Mutations in a minibinder designed against CsgH

A surface of β-strands rich in serine, asparagine, glutamine and lysine offers a binder many hydrogen-bonding groups but little hydrophobic area, and water competes for every polar contact. Such was the site on CsgH, a curli-like amyloid fiber formation chaperone from Pontibacter (the sequence may represent one domain). Nothing was measured in the laboratory: all structures were modelled, and each effect was judged from the predicted interface.

Target: MTAIFLPLLALLTLSQTAQNPMTTSQSYQAKLVTEELGNMLSIDSRFTNNTNADVSFTYRMKSERSGAAGKSVNSQSGTVKASAGQTITLSKSSFSVTPQDTYTIVLEIIDKEKVIAQDQIVYQGK

Starting binder: MSERERIARAIAEAVRRHYRETGELDFDKDLPPGINVMTHDEGGRVWAEIRFEPDNESFRYEI

This is the structural model for those sequences.
């Protein structure tokens, strides 16, 4: 015959397995990762599929730098597929910067003409 | 002239038309995968660079 507290522990573990937590606050994540080394700013555009299904999408990355020497605009895009749970690098770019430059970097992830994830970096020159 | 060069020239012409019509450097058009467009204005000298992945072959055009 039985230890009554063993059924109670089993009940606790069963309640923890009933949920499907794949619907977190962010099913899709766009991430801009920057590194400044000397006078170069490197930018990686990344996407994470936090769902249990594959997704196909278009991405757009735009960057703009303005400073005393002038202005540069970079446009990158592509159509990509990410497997369930996958983190992928979408693009890599770099440009010269000074502390006085202003730059804006925007990454948009688009599926069926809808932005499903985005990230942005804004730096105002000193 | 290579196929990439033909594509790059067509993109550069679209950038030039956009800049002439709007005064804006940004090029807001879906690009084929693996094609990057960078537009520069350095003291009134305006040019575009079209770069192809994965080997980073590129073509430059004055705007």
């Amino acid at each position: 015959m039985t230890a009554i507290f063993l059924p109670l522990l089993a009940l606790l573990t069963l309640s923890q397995t009933a949920q499907n937590p794949m619907t977190t606050s962010q099913s899709y994540q766009a991430k801009l990762v920057t590194e400044e080394l000397g006078n170069m700013l490197s930018i990686d555009s990344r996407f994470t599929n936090n769902t249990n299904a594959d997704v196909s999408f278009t991405y757009r990355m735009k960057s703009e730098r303005s400073g005393a020497a002038g202005k540069s605009v970079n446009s990158q895009s592509g159509t990509v597929k990410a497997s369930a749970g996958q983190t992928i690098t979408l693009s890599k770019s770099s440009f010269s910067v000074t502390p006085q430059d202003t730059y804006t970097i925007v990454l948009e992830i688009i599926d069926k003409e809808k932005v499903i994830a985005q990230d942005q970096i804004v730096y105002q020159g000193k | 002239m290579s196929e990439r060069e033909r594509i790059a020239r067509a993109i550069a012409e679209a950038v030039r038309r956009h800049y002439r019509e709007t005064g804006e450097l940004d090029f807001d058009k879906d690009l084929p995968p693996g094609i990057n467009v960078m537009t520069h204005d350095e003291g009134g000298r305006v040019w575009a660079e079209i770069r192809f992945e994965p080997d980073n072959e590129s073509f430059r055009y004055e705007i």

The 63-residue starting binder had no reliable binding pose. Each candidate was made from the best design so far, the incumbent, and compared with it.

Candidate 1 carried p.Lys29Leu, in a binder loop with no assignable contacts. The predicted effect was neutral, and the incumbent stayed. Leu29 found no lasting partner for its hydrophobic side chain.

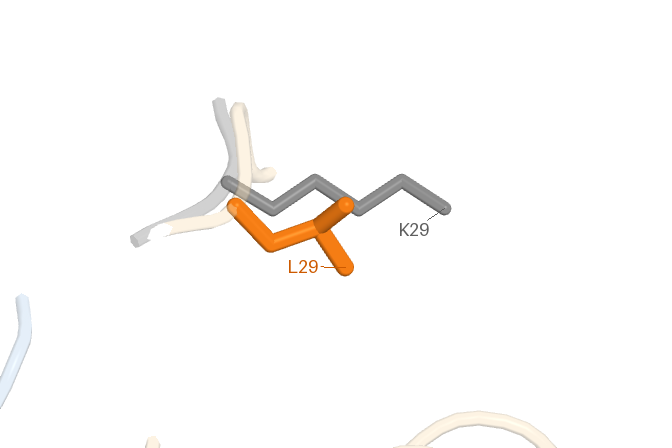
The p.Lys29Leu site, with the old side chain gray and the new one orange; target residues, blue in these close-ups, are too distant to appear. Each close-up shows one of several predicted models, with close polar atoms joined by dashes; the text goes by what most predictions agree on, which may be fewer bonds.

Candidate 2 introduced p.Asn36Gln in the binder's first strand, whose contacts were still undefined. It was predicted to bind better and became the incumbent. Gln36 hydrogen-bonded to target Asn74 and rested against Gln76, suggesting that one extra methylene brought the amide within reach.

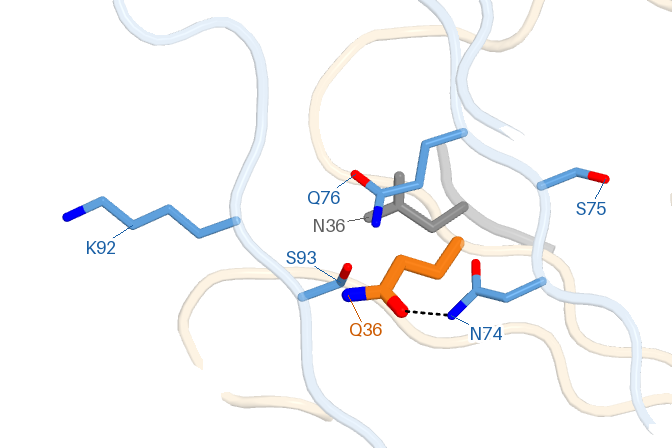
The p.Asn36Gln mutation with target Asn74, Ser75, Gln76, Lys92 and Ser93.

In candidate 3, p.Met38Tyr replaced a first-strand methionine lying against target Asn74. The calculation disfavored it, and Met38 was kept. No dependable pose remained, perhaps because a rigid ring could not fit where the flexible thioether had.

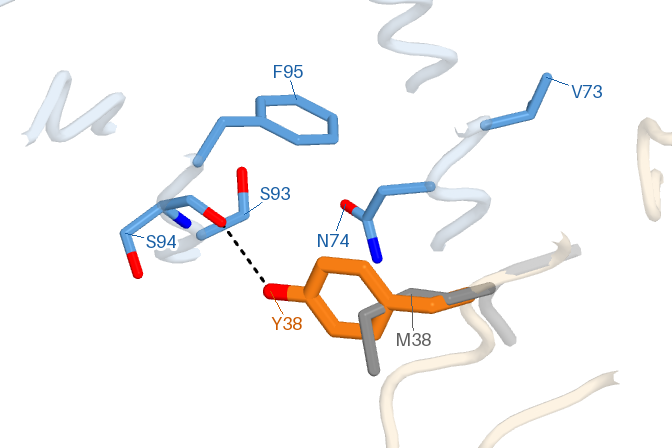
The p.Met38Tyr mutation with target Val73, Asn74, Ser93, Ser94 and Phe95.

Candidate 4 made p.Thr39Val next door, where the threonine's main chain was hydrogen-bonded to that of target Val73. The predicted effect was positive, and the mutation was carried forward. Val39 made the same bond, so contacts did not explain the gain. Replacing a hydroxyl with a methyl may have steadied the strand or better suited the nearby target valine.

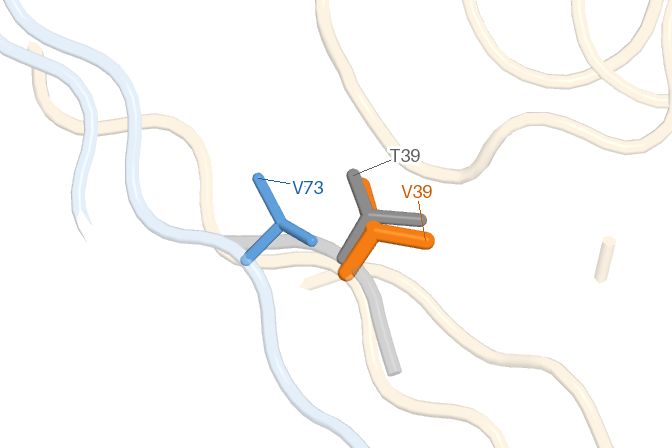
The p.Thr39Val mutation beside target Val73.

Candidate 5 tested p.Gln36Tyr, replacing the amide that engaged target Asn74 and Gln76. It was predicted to bind worse and was dropped. Tyr36 still leaned on Gln76 but lacked the Asn74 bond, and binder His40 no longer packed against target Ser72. The ring probably could not place its hydroxyl where the amide had been.

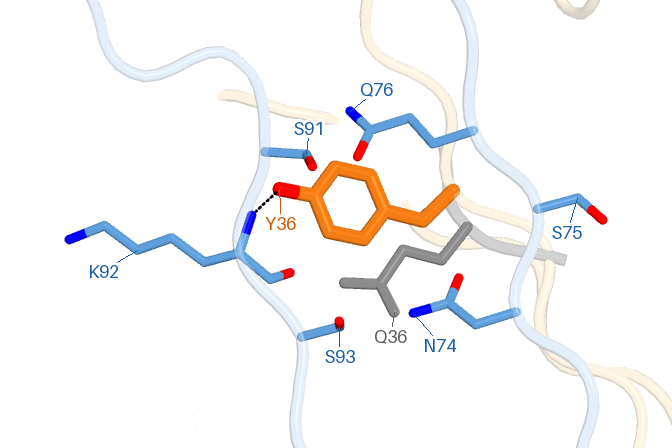
The p.Gln36Tyr mutation with target Asn74, Ser75, Gln76 and Ser91 to Ser93.

Candidate 6 combined p.Asp30Glu/p.Gln36Glu. Asp30, in the loop, had formed a salt bridge with target Arg60, while Gln36 met Asn74 and Gln76. The calculation favored the pair, and both were adopted. Glu30 traded the salt bridge for packing on target Thr58 and a hydrogen bond to Thr79. Glu36 retained both partners and added a bond to target Ser93. The extra polar contacts may have helped, but neither mutation could be credited alone.

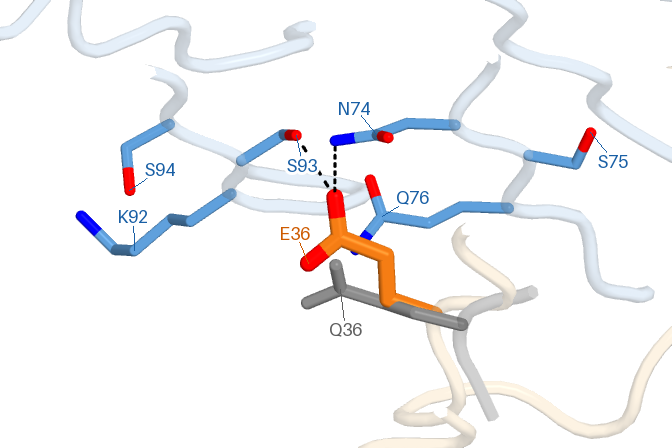
The p.Gln36Glu mutation with target Asn74 to Gln76 and Lys92 to Ser94.

In candidate 7, p.Asp28Asn neutralized a loop aspartate that only grazed target Arg60. This was predicted to diminish binding and was not retained. Asn28 remained just as marginal, and binder Glu30 lost its packing on target Thr58. Weaker attraction to the arginine was a possible cause.

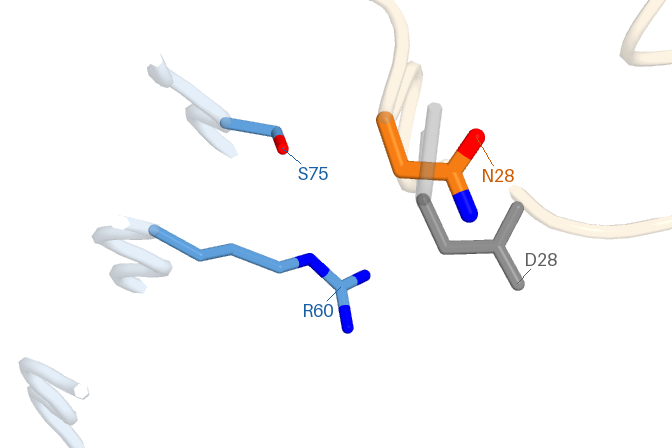
The p.Asp28Asn mutation with target Arg60 and Ser75.

Candidate 8 carried p.Asp28Asn/p.Leu31Gly/p.Glu36Gln. In the incumbent, Asp28 skirted target Arg60, and the loop's Leu31 lay on target Ser75 and Gln76 with a main-chain bond to Ser77. Glu36 touched target Asn74, Gln76 and Ser93. Together the mutations were predicted to boost binding, and all were kept.

Asn28 now hydrogen-bonded to target Ser75, Ser77 and the Gln76 backbone, and packed against Ser75 and Gln76. Gly31 paired backbone to backbone with target Ser77, as did binder Lys29 with Ser75 and Ser77. Gln36 moved against target Ser93 and, like binder Arg51, bonded to the Ser94 backbone. Glu30 lost its threonine contacts, and binder Val37 its pairing with target Ser75. Removing the leucine may have made room for Asn28, which would explain why a mutation disfavored alone suited this combination, although individual contributions were not isolated.

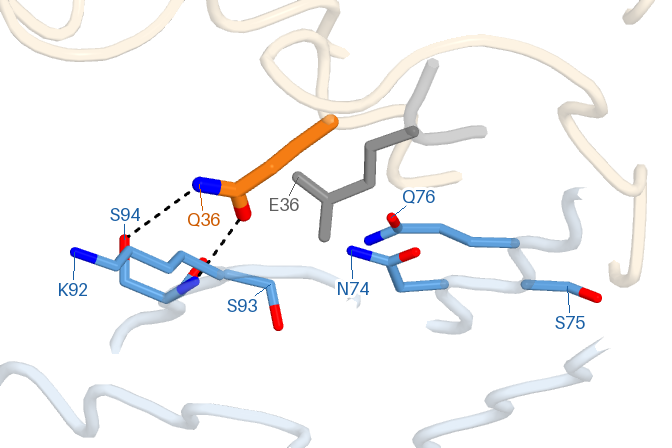
The p.Glu36Gln mutation with target Asn74 to Gln76 and Lys92 to Ser94.

Candidate 9 exchanged two loop residues, p.Leu25Phe/p.Phe27Leu. Leu25 had nestled against target Lys71 and Val73, while Phe27 brushed Ser75. The predicted effect was strongly negative, leaving the incumbent in place. Phe25 reached only Val73, and Leu27 had no persistent contact. The pose shifted, and although Gln36 regained target Asn74, Asn28 lost its bonds to Ser75 and the Gln76 backbone. Either substitution could have distorted the loop.

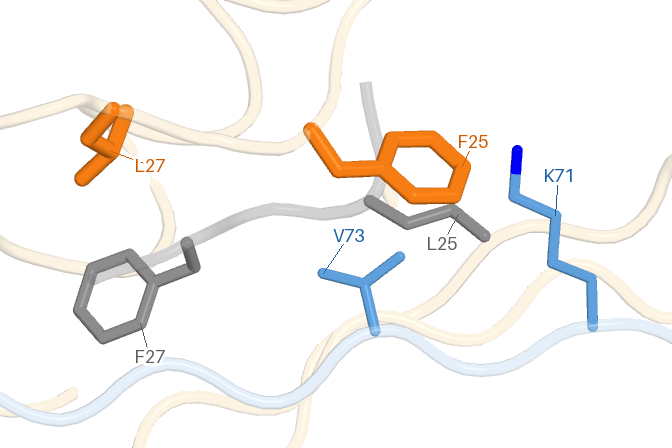
The p.Leu25Phe/p.Phe27Leu mutations with target Lys71 and Val73.

Candidate 10 introduced p.Ile7Arg/p.Ser58Thr, in the binder's first helix and third strand, where neither residue consistently touched the target. It was predicted to bind better and became the incumbent. The new side chains also stayed off the interface, although the binder's Val37 backbone gained a bond to target Asn74. Any benefit was presumably indirect, through the binder's fold.

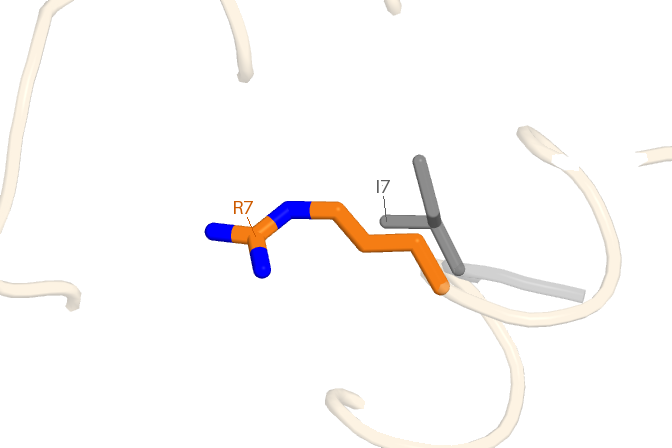
The p.Ile7Arg site, with no target residue near enough to draw.

In candidate 11, p.Asp41His altered a first-strand residue whose backbone paired with target Lys71. The calculation strongly disfavored it, and Asp41 stayed. His41 preserved the pairing, but Asn28 lost bonds to target Ser75 and Gln76. Gains elsewhere, including a salt bridge from binder Glu42 to target Arg65, did not compensate. A negative charge near Lys71 may have helped position the strand.

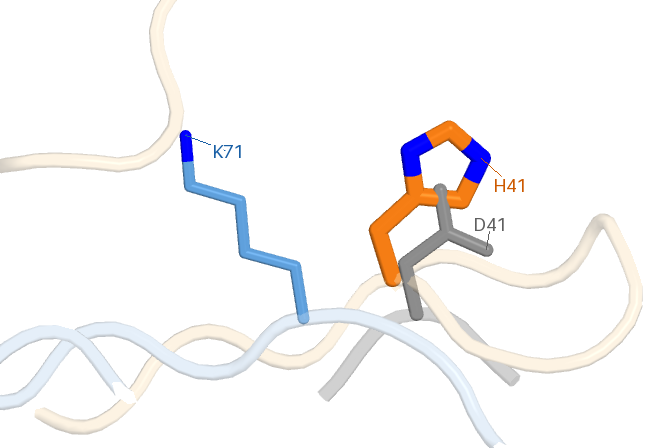
The p.Asp41His mutation beside target Lys71.

Candidate 12 combined p.Leu25Trp/p.Phe27Leu/p.Asp41Lys, at positions that had contacted target Lys71 and Val73, grazed Ser75, and paired with Lys71, respectively. Predicted to bind far worse, it was discarded. No credible pose emerged. The bulky indole, the loss of Phe27 and a positive charge near target Lys71 were all plausible causes.

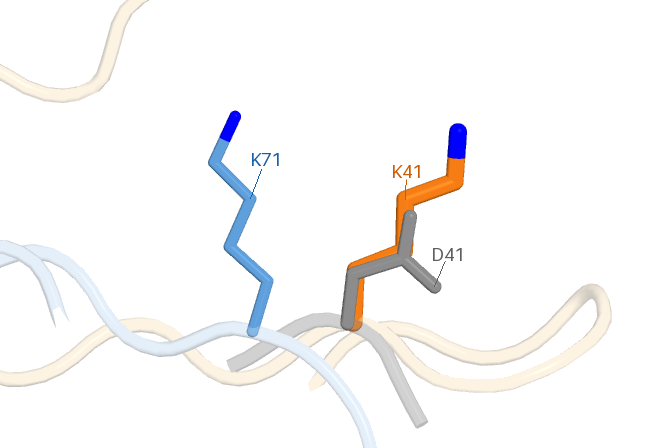
The p.Asp41Lys mutation beside target Lys71, with the variant overlaid on the earlier design's pose.

Candidate 13 made p.Gly31Ser, where the glycine paired with the target Ser77 backbone. This was predicted to diminish binding sharply, so glycine remained. Ser31 kept the pairing and binder Asp26 gained contacts with target Lys62 and Ser75, but Asn28 again lost its bonds to Ser75 and Gln76. This loop arrangement probably needed the space or backbone angles that glycine allows.

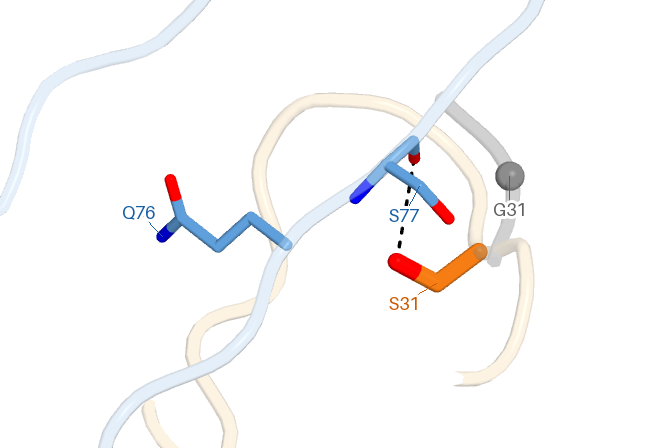
The p.Gly31Ser mutation with target Gln76 and Ser77.

Candidate 14 carried p.Leu25Tyr, replacing the leucine that spanned target Lys71 and Val73. The predicted effect was negative, and the incumbent stood. Tyr25 touched only Val73, as Phe25 had, while binder His40 replaced Met38 in packing against target Ser72. A branched aliphatic group seemed to fit this patch better than a flat ring.

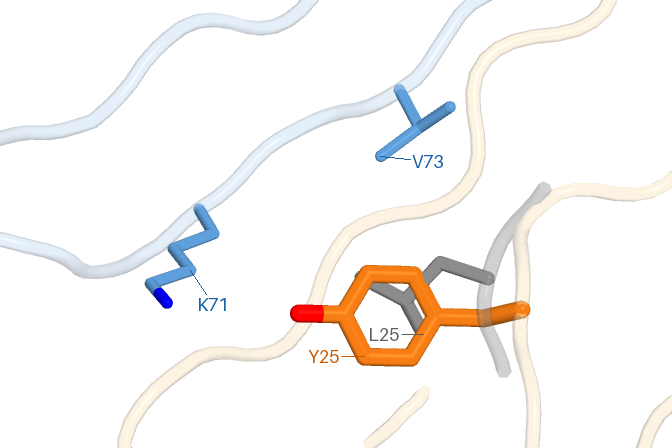
The p.Leu25Tyr mutation with target Lys71 and Val73.

In candidate 15, p.His40Thr changed a first-strand histidine hydrogen-bonded to target Ser72. It was predicted to bind much worse and was set aside. Thr40 kept that bond and added packing, so local contacts did not explain the result. Farther away, Gln36 gained a bond to target Asn74 while Asn28 lost those to Ser75 and Gln76, suggesting a subtly altered fit.

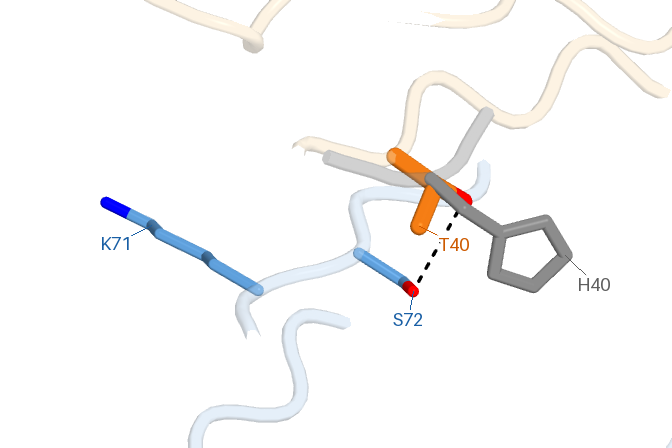
The p.His40Thr mutation with target Lys71 and Ser72.

Candidate 16 reversed two charges with p.Lys29Glu/p.Glu42Arg. Lys29 had paired with the backbones of target Ser75 and Ser77, whereas Glu42, in the first strand, scarcely reached Ala69. The pair was heavily disfavored by the calculation and was not adopted. Glu29 kept only a main-chain bond to Ser77, and Arg42 stayed peripheral. Binder Phe27 and Val37 gained backbone bonds to target Ser75, while Asn28 lost its hold on Ser75 and the Gln76 backbone. The loop had apparently rearranged, though neither mutation could be singled out.

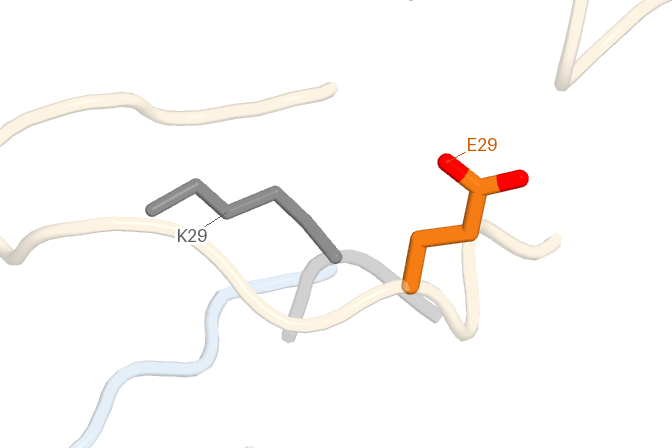
The p.Lys29Glu site, with the old binder overlaid on the new pose and no target residue close enough to show.

The best design overall was candidate 10, which differed from the start by p.Ile7Arg/p.Asp28Asn/p.Asp30Glu/p.Leu31Gly/p.Asn36Gln/p.Thr39Val/p.Ser58Thr. It was predicted to bind far better than the starting binder, through a confidently modelled interface.

Final binder: MSERERRARAIAEAVRRHYRETGELDFNKEGPPGIQVMVHDEGGRVWAEIRFEPDNETFRYEI

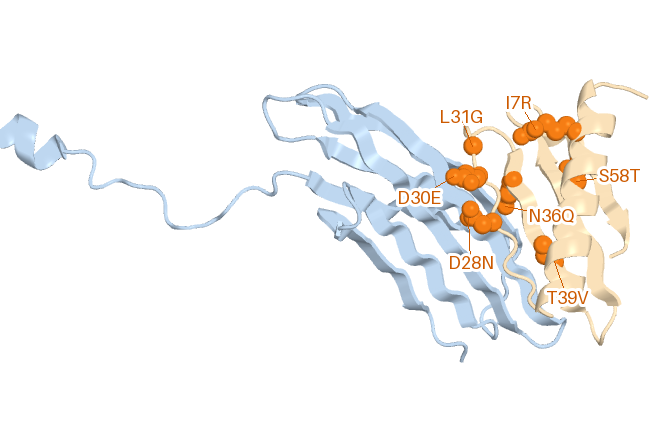
The final complex, with the target pale blue, the binder pale orange and side chains that differ from the start as orange spheres.

The predictions favored a binder that followed the target strand from Lys71 to Ser77 with main-chain hydrogen bonds, supplied by Asp41, Val39, Val37, Lys29 and Gly31. Its loop was best served by an amide at position 28 together with glycine at 31, and its first strand by a long, flexible polar residue at 36, valine at 39, histidine at 40 and aspartate at 41. Nonaromatic hydrophobic side chains provided packing: Leu25 against target Lys71 and Val73, and Met38 against target Ser72, Val73, Asn74 and Phe95. Binder Asp26 added a salt bridge to target Lys62, and Arg51 a hydrogen bond to target Ser94.

The calculations argued against aromatic rings at binder positions 25, 36 and 38, a side chain at 31 in the final loop, and the paired charge reversals at 29 and 42. Above all, they disfavored changes that loosened Asn28 from target Ser75 and Gln76, even when the mutated residue kept its own contacts.